# Fitting a nanobody to a NUDIX domain

A site that mixes charged side chains, hydrophobic patches and exposed backbone poses an awkward chemical problem: a binder has to shed water from all three without stranding a polar group. The target here was such a surface, on a NUDIX domain-containing protein from *Actinomyces dentalis*. Every structure and binding outcome below was computed, and none was measured.

Target: MSARPAGSRLVVAAAVLDSLTRPTKMLCAARSYPAEHAGRYELPGGKVEPGERPVRALERELREEISLSVRLGAEIAPPAGLAVAAPVSAADSPFPGDDAPAWPALYGYRMRVWLAEPADPAHGPRRGTSHEQLRWAGLGEVGALPWLDADLPVLASILAATRT

Starting nanobody: EVQLVESGGGLVQPGGSLRLSCAASGYTSSIFPMGWYRQAPGKGREFVAAIDVDGYTNYADSVKGRFTISRDNSKNTVYLQMNSLRAEDTAVYYCAADTGPYYTVVYWGQGTQVTVSS

Predicted complex (target, then binder):
Amino acid sequence: MSARPAGSRLVVAAAVLDSLTRPTKMLCAARSYPAEHAGRYELPGGKVEPGERPVRALERELREEISLSVRLGAEIAPPAGLAVAAPVSAADSPFPGDDAPAWPALYGYRMRVWLAEPADPAHGPRRGTSHEQLRWAGLGEVGALPWLDADLPVLASILAATRT
Amino acid sequence: EVQLVESGGGLVQPGGSLRLSCAASGYTSSIFPMGWYRQAPGKGREFVAAIDVDGYTNYADSVKGRFTISRDNSKNTVYLQMNSLRAEDTAVYYCAADTGPYYTVVYWGQGTQVTVSS
């Protein structure tokens, strides 16, 4: 049995807004782990598994990580100067849709980001073990939170999209 | 505080081999993604190779087939086997560690020099 070839891993994340049509707040998640990064903010999400479509992976990760079912909105694509292309050999990737432009991530991985809103306002997000705090922050205040540095360019694009 | 200590750099002839090691120590006992970056004089730091907690590996195109990353979880150590070295592989090699699903660099080692020269 031959070894499975290495390829670019795709990660997905969500900017969860209180409303896709009239956003005023974004869900912000402070990490609980590890201790060195506890309290730093990130977008909820995770890795796409082999054979899994990116949007299904995002829905799965949000249910697993913060117990939230969402409606997905627009993808927040990287600006042209920051985008990384899909792998040259897309046939070596098990991930449907892996050819779309993506944000650069550490270790040569790629990240795609969507806007989202809770599918049912009566069933909001709940903190799992990955986070010490979930908070709804006003869009004018989000940038003041101690985000992970890699998320800052993505955050700028998210906020620009919410102003339209 | 996590500390990363690289070793194994040195001077080698083209076509030669080196094995880099990076030992992780500090206040955390968690296993996290680890990898290697390199920086040649006058250039930015570039990705070389990484290994995730589940054993998934990724490589820069320029090193595929020549370099192999591996991990010994019992020693919290990641290795980079570098074969068929070329002059353009000359750089300071940095170990990197990250603990999040978003693959943000959080910890860097001090670097180890690799020089490929006849």

Numbering runs sequentially along each chain, without an antibody scheme. Each mutation was made in the nanobody and compared with the best design up to that point, the working design. The starting nanobody had no reliable modelled pose.

## The CDR3 loop and the edge of CDR1

Introduced into the starting nanobody, D98L was a predicted setback for binding. It replaced a CDR3 acid with a hydrophobic side chain, but neither version docked convincingly, so no contact explains the result and the comparison is uncertain.

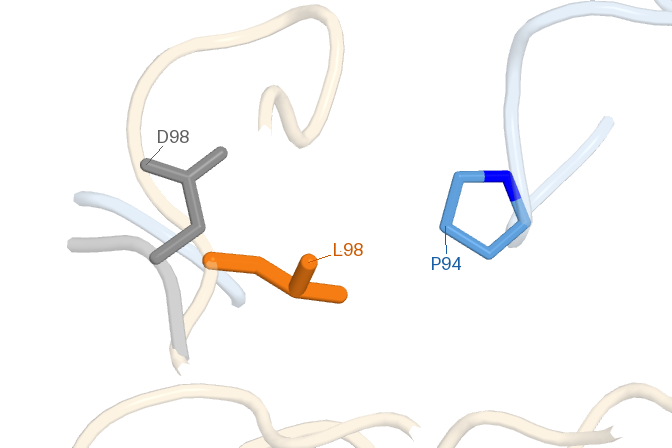
D98L near target Pro94, with the old binder laid onto the new pose; in close-ups the old side chain is gray, the new one orange and target residues blue. Here and below, any dashes link polar atoms that lie close in one sampled model; only those that persist from model to model count as bonds in the text.

The predicted affinity of the T104R variant came out ahead. A credible pose appeared, with the new CDR3 arginine forming salt bridges to target Glu42 and Asp151. It also hydrogen-bonded to the backbone of target Leu43 and lay against Met111, Ala150 and Asp151. A long cation can reach acids that threonine cannot, which probably anchored the loop. This became the working design.

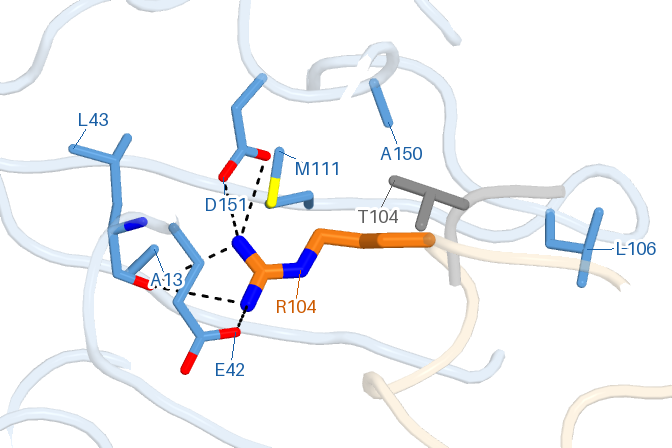
T104R among target Glu42, Leu43, Met111 and Asp151.

G35F likely disfavored complex formation, and strongly. Gly35, at the end of CDR1, had only grazed target Tyr107, and with phenylalanine there the model found no dependable pose. The missing side chain may have been what left room for the target's ring.

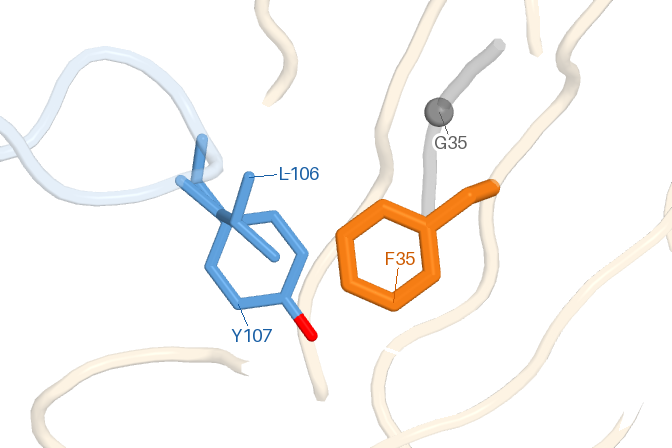
G35F beside target Leu106 and Tyr107.

Y103F was a setback for predicted binding. In CDR3, Tyr103 had touched target Arg9, Val11, Lys47, Leu106, Tyr107 and Tyr109. Phenylalanine kept the backbone hydrogen bond to Leu106 but stopped packing against that residue and Arg9. Binder Pro101 also left target Arg31, and the binder's own Tyr107 lost a hydrogen bond to target Glu36, suggesting that the loop had shifted.

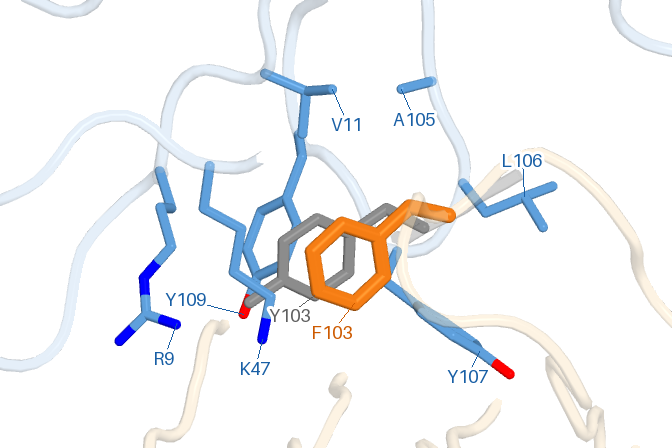
Y103F with target Arg9, Val11, Lys47, Leu106, Tyr107 and Tyr109.

Set against the working design, Y102K came out ahead in predicted affinity. The CDR3 tyrosine had rested on target Val11 and Gly46, whereas lysine made salt bridges to target Glu42 and Glu65 and a hydrogen bond to the Gly45 backbone. Binder Tyr56 gained a hydrogen bond to the backbone of target Ser8, while Pro101 and Tyr103 lost their packing on target Arg31 and Leu106, respectively. NUDIX glutamates commonly hold metal ions, so a second cation plausibly suited this acidic pocket. The working design now carried T104R+Y102K.

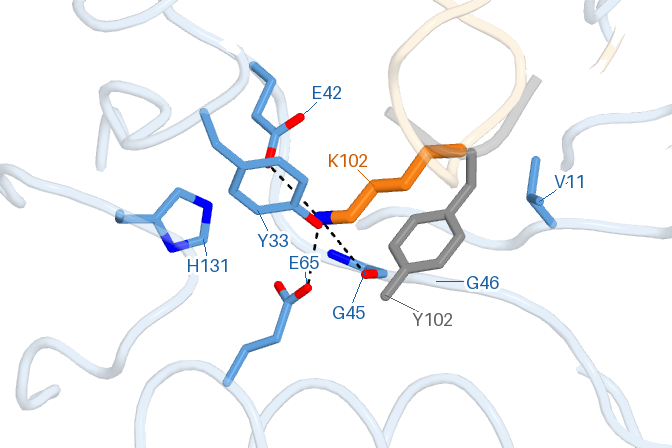
Y102K with target Val11, Glu42, Gly45, Gly46 and Glu65.

A96L was predicted to disfavor complex formation heavily. Ala96, at the base of CDR3, had made only glancing contact with target Tyr107, and the leucine variant had no trustworthy pose. As at position 35, the apparent gap probably could not take a larger side chain.

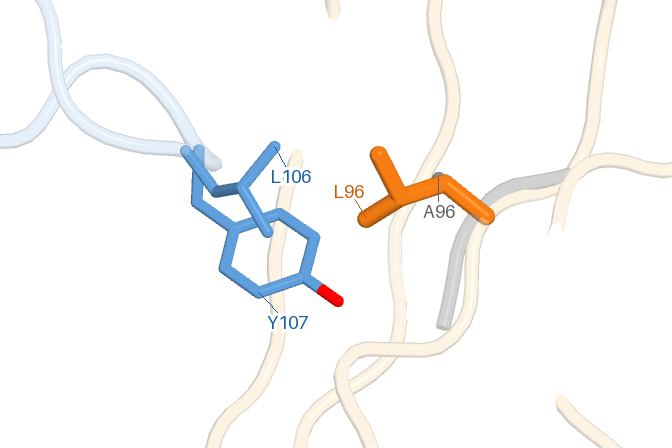
A96L near target Leu106 and Tyr107, with the variant laid onto the earlier design's pose.

Tried again with Lys102 present, Y103F was a large setback for predicted binding. Tyr103 had still been contacting target Arg9, Val11, Lys47, Tyr107 and Tyr109, with its backbone bonded to Leu106. This time removing the hydroxyl left no reliable pose. No hydrogen bond from that hydroxyl had been evident, so the contacts do not explain the size of the loss.

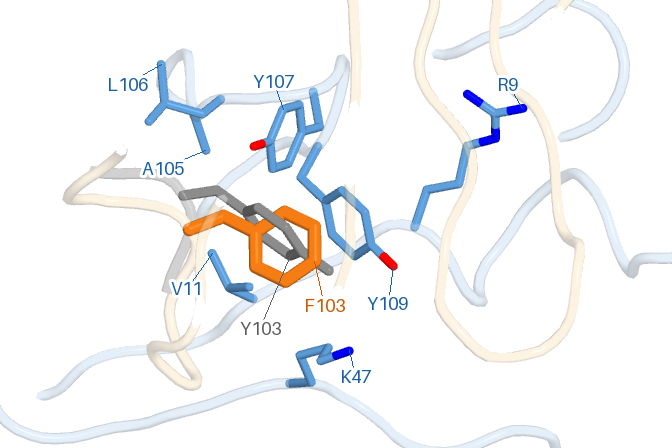
Y103F in the Lys102 background, with target Arg9, Val11, Lys47, Leu106 and Tyr109.

## Binder position 104

The modelled affinity of the R104V variant fell far behind. Arginine had been bridging target Glu42 and Asp151, bonding to the Leu43 backbone and leaning on Met111. Valine has neither the charge nor the reach for this, and the pose became unreliable.

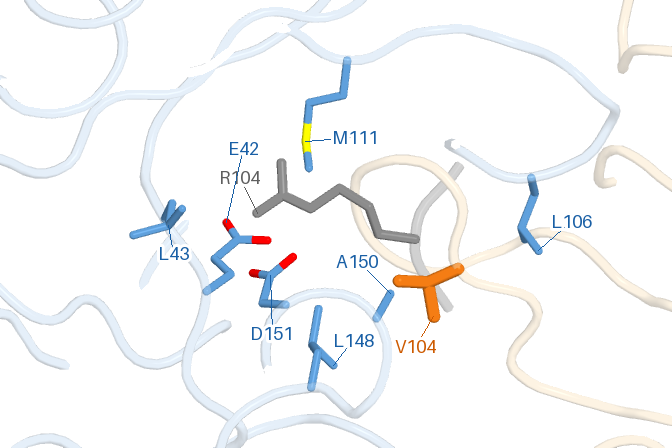
R104V near target Glu42, Leu43, Met111 and Asp151, with the variant laid onto the earlier design's pose.

R104S likely disfavored complex formation by a wide margin too. Serine can donate a hydrogen bond, but it gave up the same salt bridges and left no convincing pose. Threonine, valine and serine together suggested that this position needed length and positive charge, although they did not separate the two.

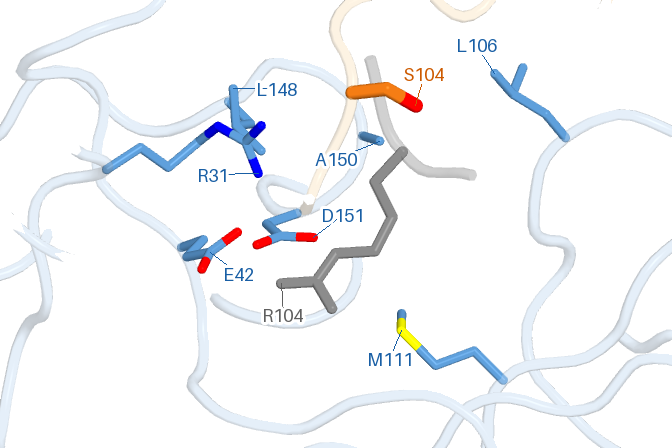
R104S near target Glu42, Met111 and Asp151, with the variant laid onto the earlier design's pose.

## Around the target's 106–109 segment

Introduced into the working design, D98V was a major setback for computed binding. Binder Asp98 had packed against target Leu106 and Tyr107 and hydrogen-bonded to Tyr107 through its backbone. Valine could in principle keep that bond, yet no dependable pose remained. Since leucine had also fared worse here, aspartate may have helped to shape CDR3.

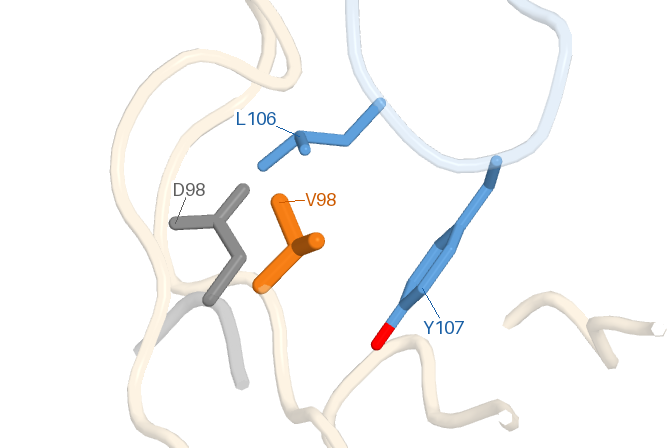
D98V beside target Leu106 and Tyr107.

The Y103P variant came out ahead in predicted affinity. Proline kept the packing on target Val11, Tyr107 and Tyr109 but gave up Arg9, Lys47 and the backbone bond to Leu106. In CDR2, Asp52 gained a salt bridge to target Lys47 and a hydrogen bond to Tyr109, and Asn58 settled against target Gly108. Binder Pro33 lost its backbone bond to target Tyr107, and Tyr56 let go of target Ser8 and Tyr109.

The tyrosine hydroxyl was evidently dispensable. Proline may have stiffened the loop while letting CDR2 sit differently. Y103P joined the working design.

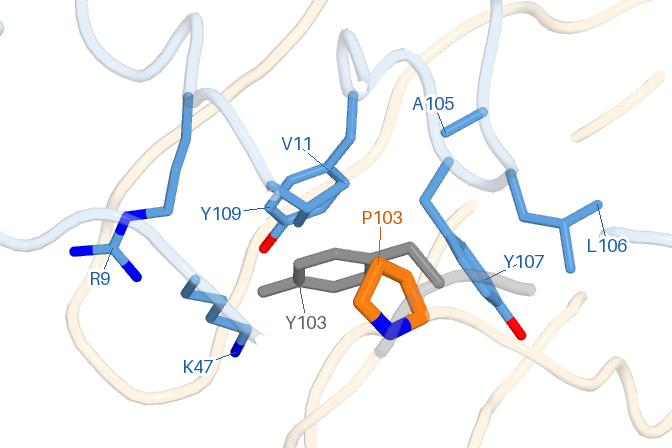
Y103P with target Arg9, Val11, Lys47, Leu106, Tyr107 and Tyr109.

P33V likely favored complex formation. In CDR1, proline had touched only target Tyr107, while valine reached Tyr109 as well. Binder Phe32 gained packing on target Lys47, and Asp54 and Tyr56 picked up target Arg4. In exchange, Asp52 lost its links to target Lys47 and Tyr109, and Arg104 its bond to the Leu43 backbone. A small branched hydrophobe seemed to suit the two rings, though the wider rearrangement may have contributed. The mutation was carried forward.

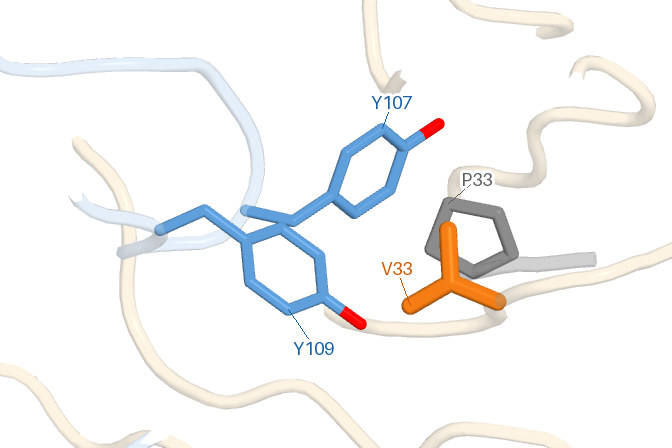
P33V against target Tyr107 and Tyr109.

P103F was a predicted setback for binding. Phenylalanine lay against target Lys47 and Tyr109 but lost proline's contacts with Val11 and Tyr107, and binder Val33 slipped off Tyr109. A new salt bridge from binder Asp54 to target Lys47 and a restored Arg104 bond to the Leu43 backbone did not compensate. Proline apparently fitted this patch more closely.

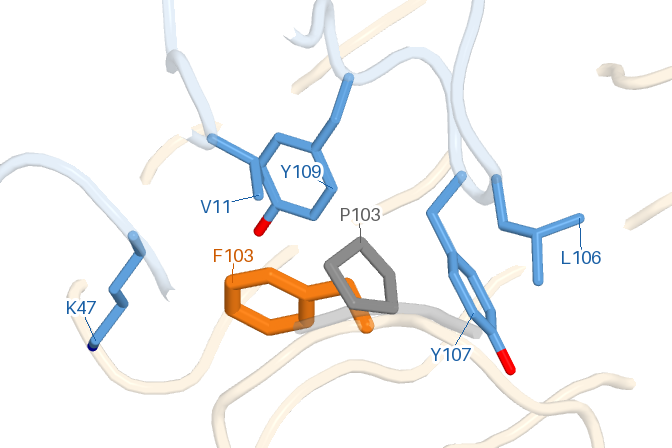
P103F with target Val11, Lys47, Tyr107 and Tyr109.

## CDR2 and the flanks of CDR3

The expected affinity of the Y56L variant came out behind. The CDR2 tyrosine had packed against target Arg4, Pro50, Pro94 and Phe95, whereas leucine touched only Arg9. Binder Asp54 lost its backbone bond to Arg4, although Asp52 regained its hydrogen bond to target Tyr109. Prolines and phenylalanine pack well against a flat ring, which leucine probably could not imitate.

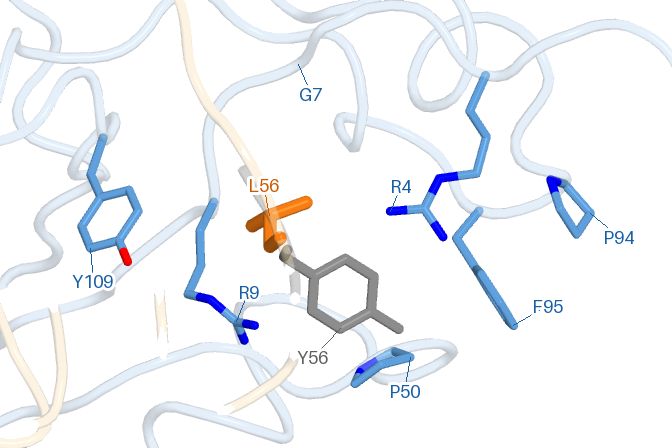
Y56L with target Arg4, Arg9, Pro50, Pro94 and Phe95.

P103R was predicted to disfavor complex formation strongly. Arginine left the hydrophobic patch of target Val11, Tyr107 and Tyr109, instead packing on and hydrogen-bonding to target Tyr33, with a backbone bond to Lys47. Binder Lys102 lost its salt bridge to target Glu42, and Arg104 its bridge to Asp151. A third consecutive cation seemed to pull the other two out of register.

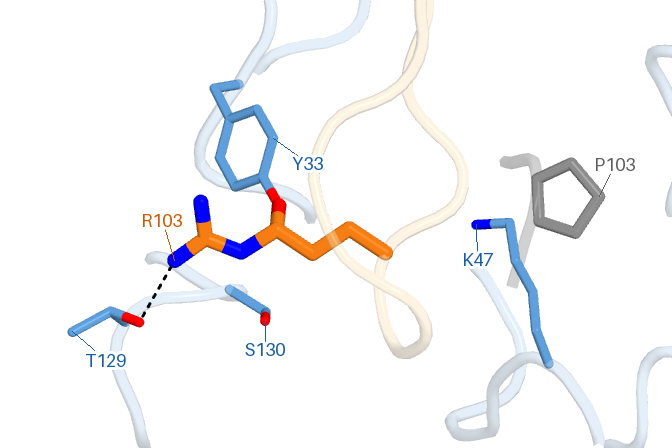
P103R with target Tyr33 and Lys47, with the old binder laid onto the new pose.

V106Y was a neutral change for predicted binding. At this CDR3 position, both side chains packed against target Leu106 and Tyr107, and binder Asp54 lost its backbone bond to target Arg4 in the variant. The larger ring apparently fitted but found no new partner, and valine stayed.

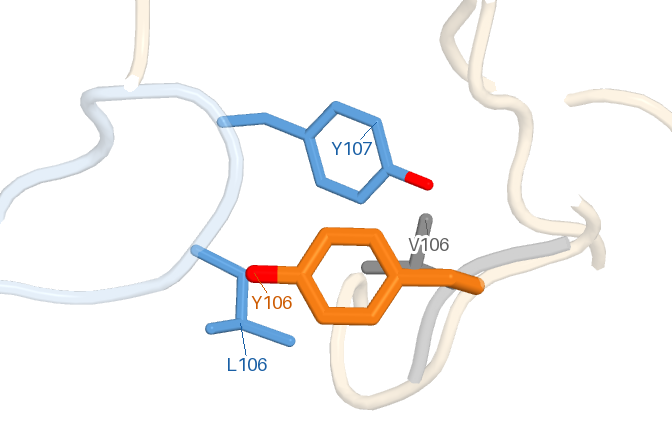
V106Y beside target Leu106 and Tyr107.

The N58R variant trailed the working design in predicted affinity. Arginine kept the CDR2 asparagine's hydrogen bond to the target Tyr107 backbone and its contact with Gly108, and added packing on Arg9 and Tyr109. Binder Asp52 and Thr57 gained hydrogen bonds to target Tyr109 and Gly7, respectively, while Val33 lost Tyr109. Placing a cation beside target Arg9 may have cost more than the extra contacts returned.

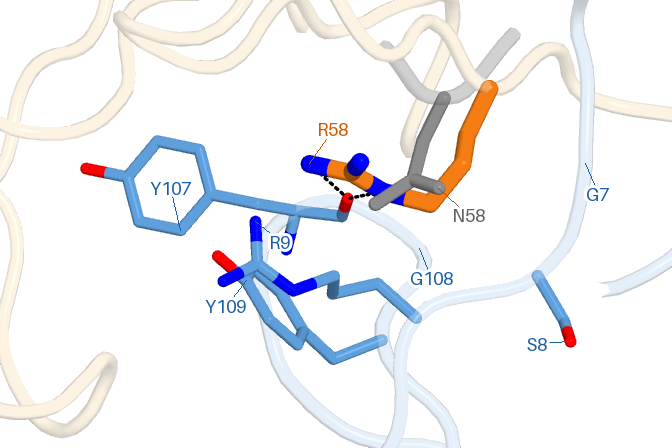
N58R with target Gly7, Arg9, Tyr107, Gly108 and Tyr109.

## What this target wants from a binder

The best design overall was P33V+Y102K+Y103P+T104R. Its predicted binding was far better than that of the starting nanobody, though the modelled interface was only moderately confident.

Final nanobody: EVQLVESGGGLVQPGGSLRLSCAASGYTSSIFVMGWYRQAPGKGREFVAAIDVDGYTNYADSVKGRFTISRDNSKNTVYLQMNSLRAEDTAVYYCAADTGPKPRVVYWGQGTQVTVSS

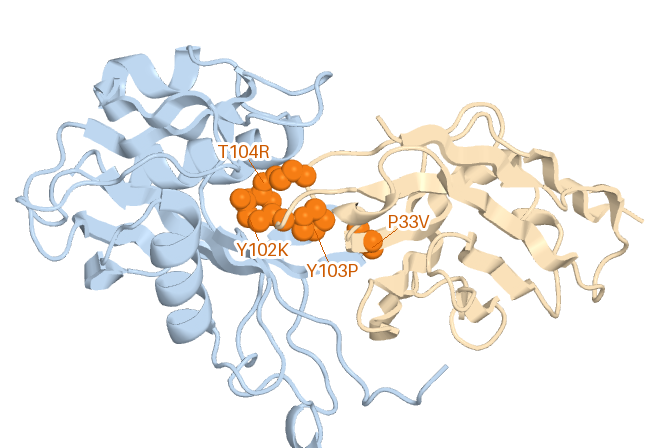
The final complex, with the target pale blue, the binder pale orange and side chains that differ from the start as orange spheres.

The predictions favored two long cations in CDR3, aimed at the target's acids. In the final model, binder Lys102 paired with target Glu42 and Glu65, and Arg104 with Asp151. Between them, proline did best at position 103, resting on target Val11, Tyr107 and Tyr109.

Target Tyr107 was the other hub, surrounded by binder Val33, Tyr37, Phe47, Ala50, Ala96, Asp98 and Val106. Here the predictions favored valine at 33, very small residues at 35 and 96, and aspartate at 98, while 106 tolerated either valine or tyrosine. In CDR2 they favored an aromatic ring at 56 and neutral asparagine at 58, near target Arg9, which paired with binder Asp52 and Asp54.

The changes they argued against were bulk at 35 or 96, aliphatic replacements at 56 or 98, phenylalanine at 103, and a short neutral residue at 104. Positive charge was predicted to help where it met the target's acids, and to hurt at 58 and 103.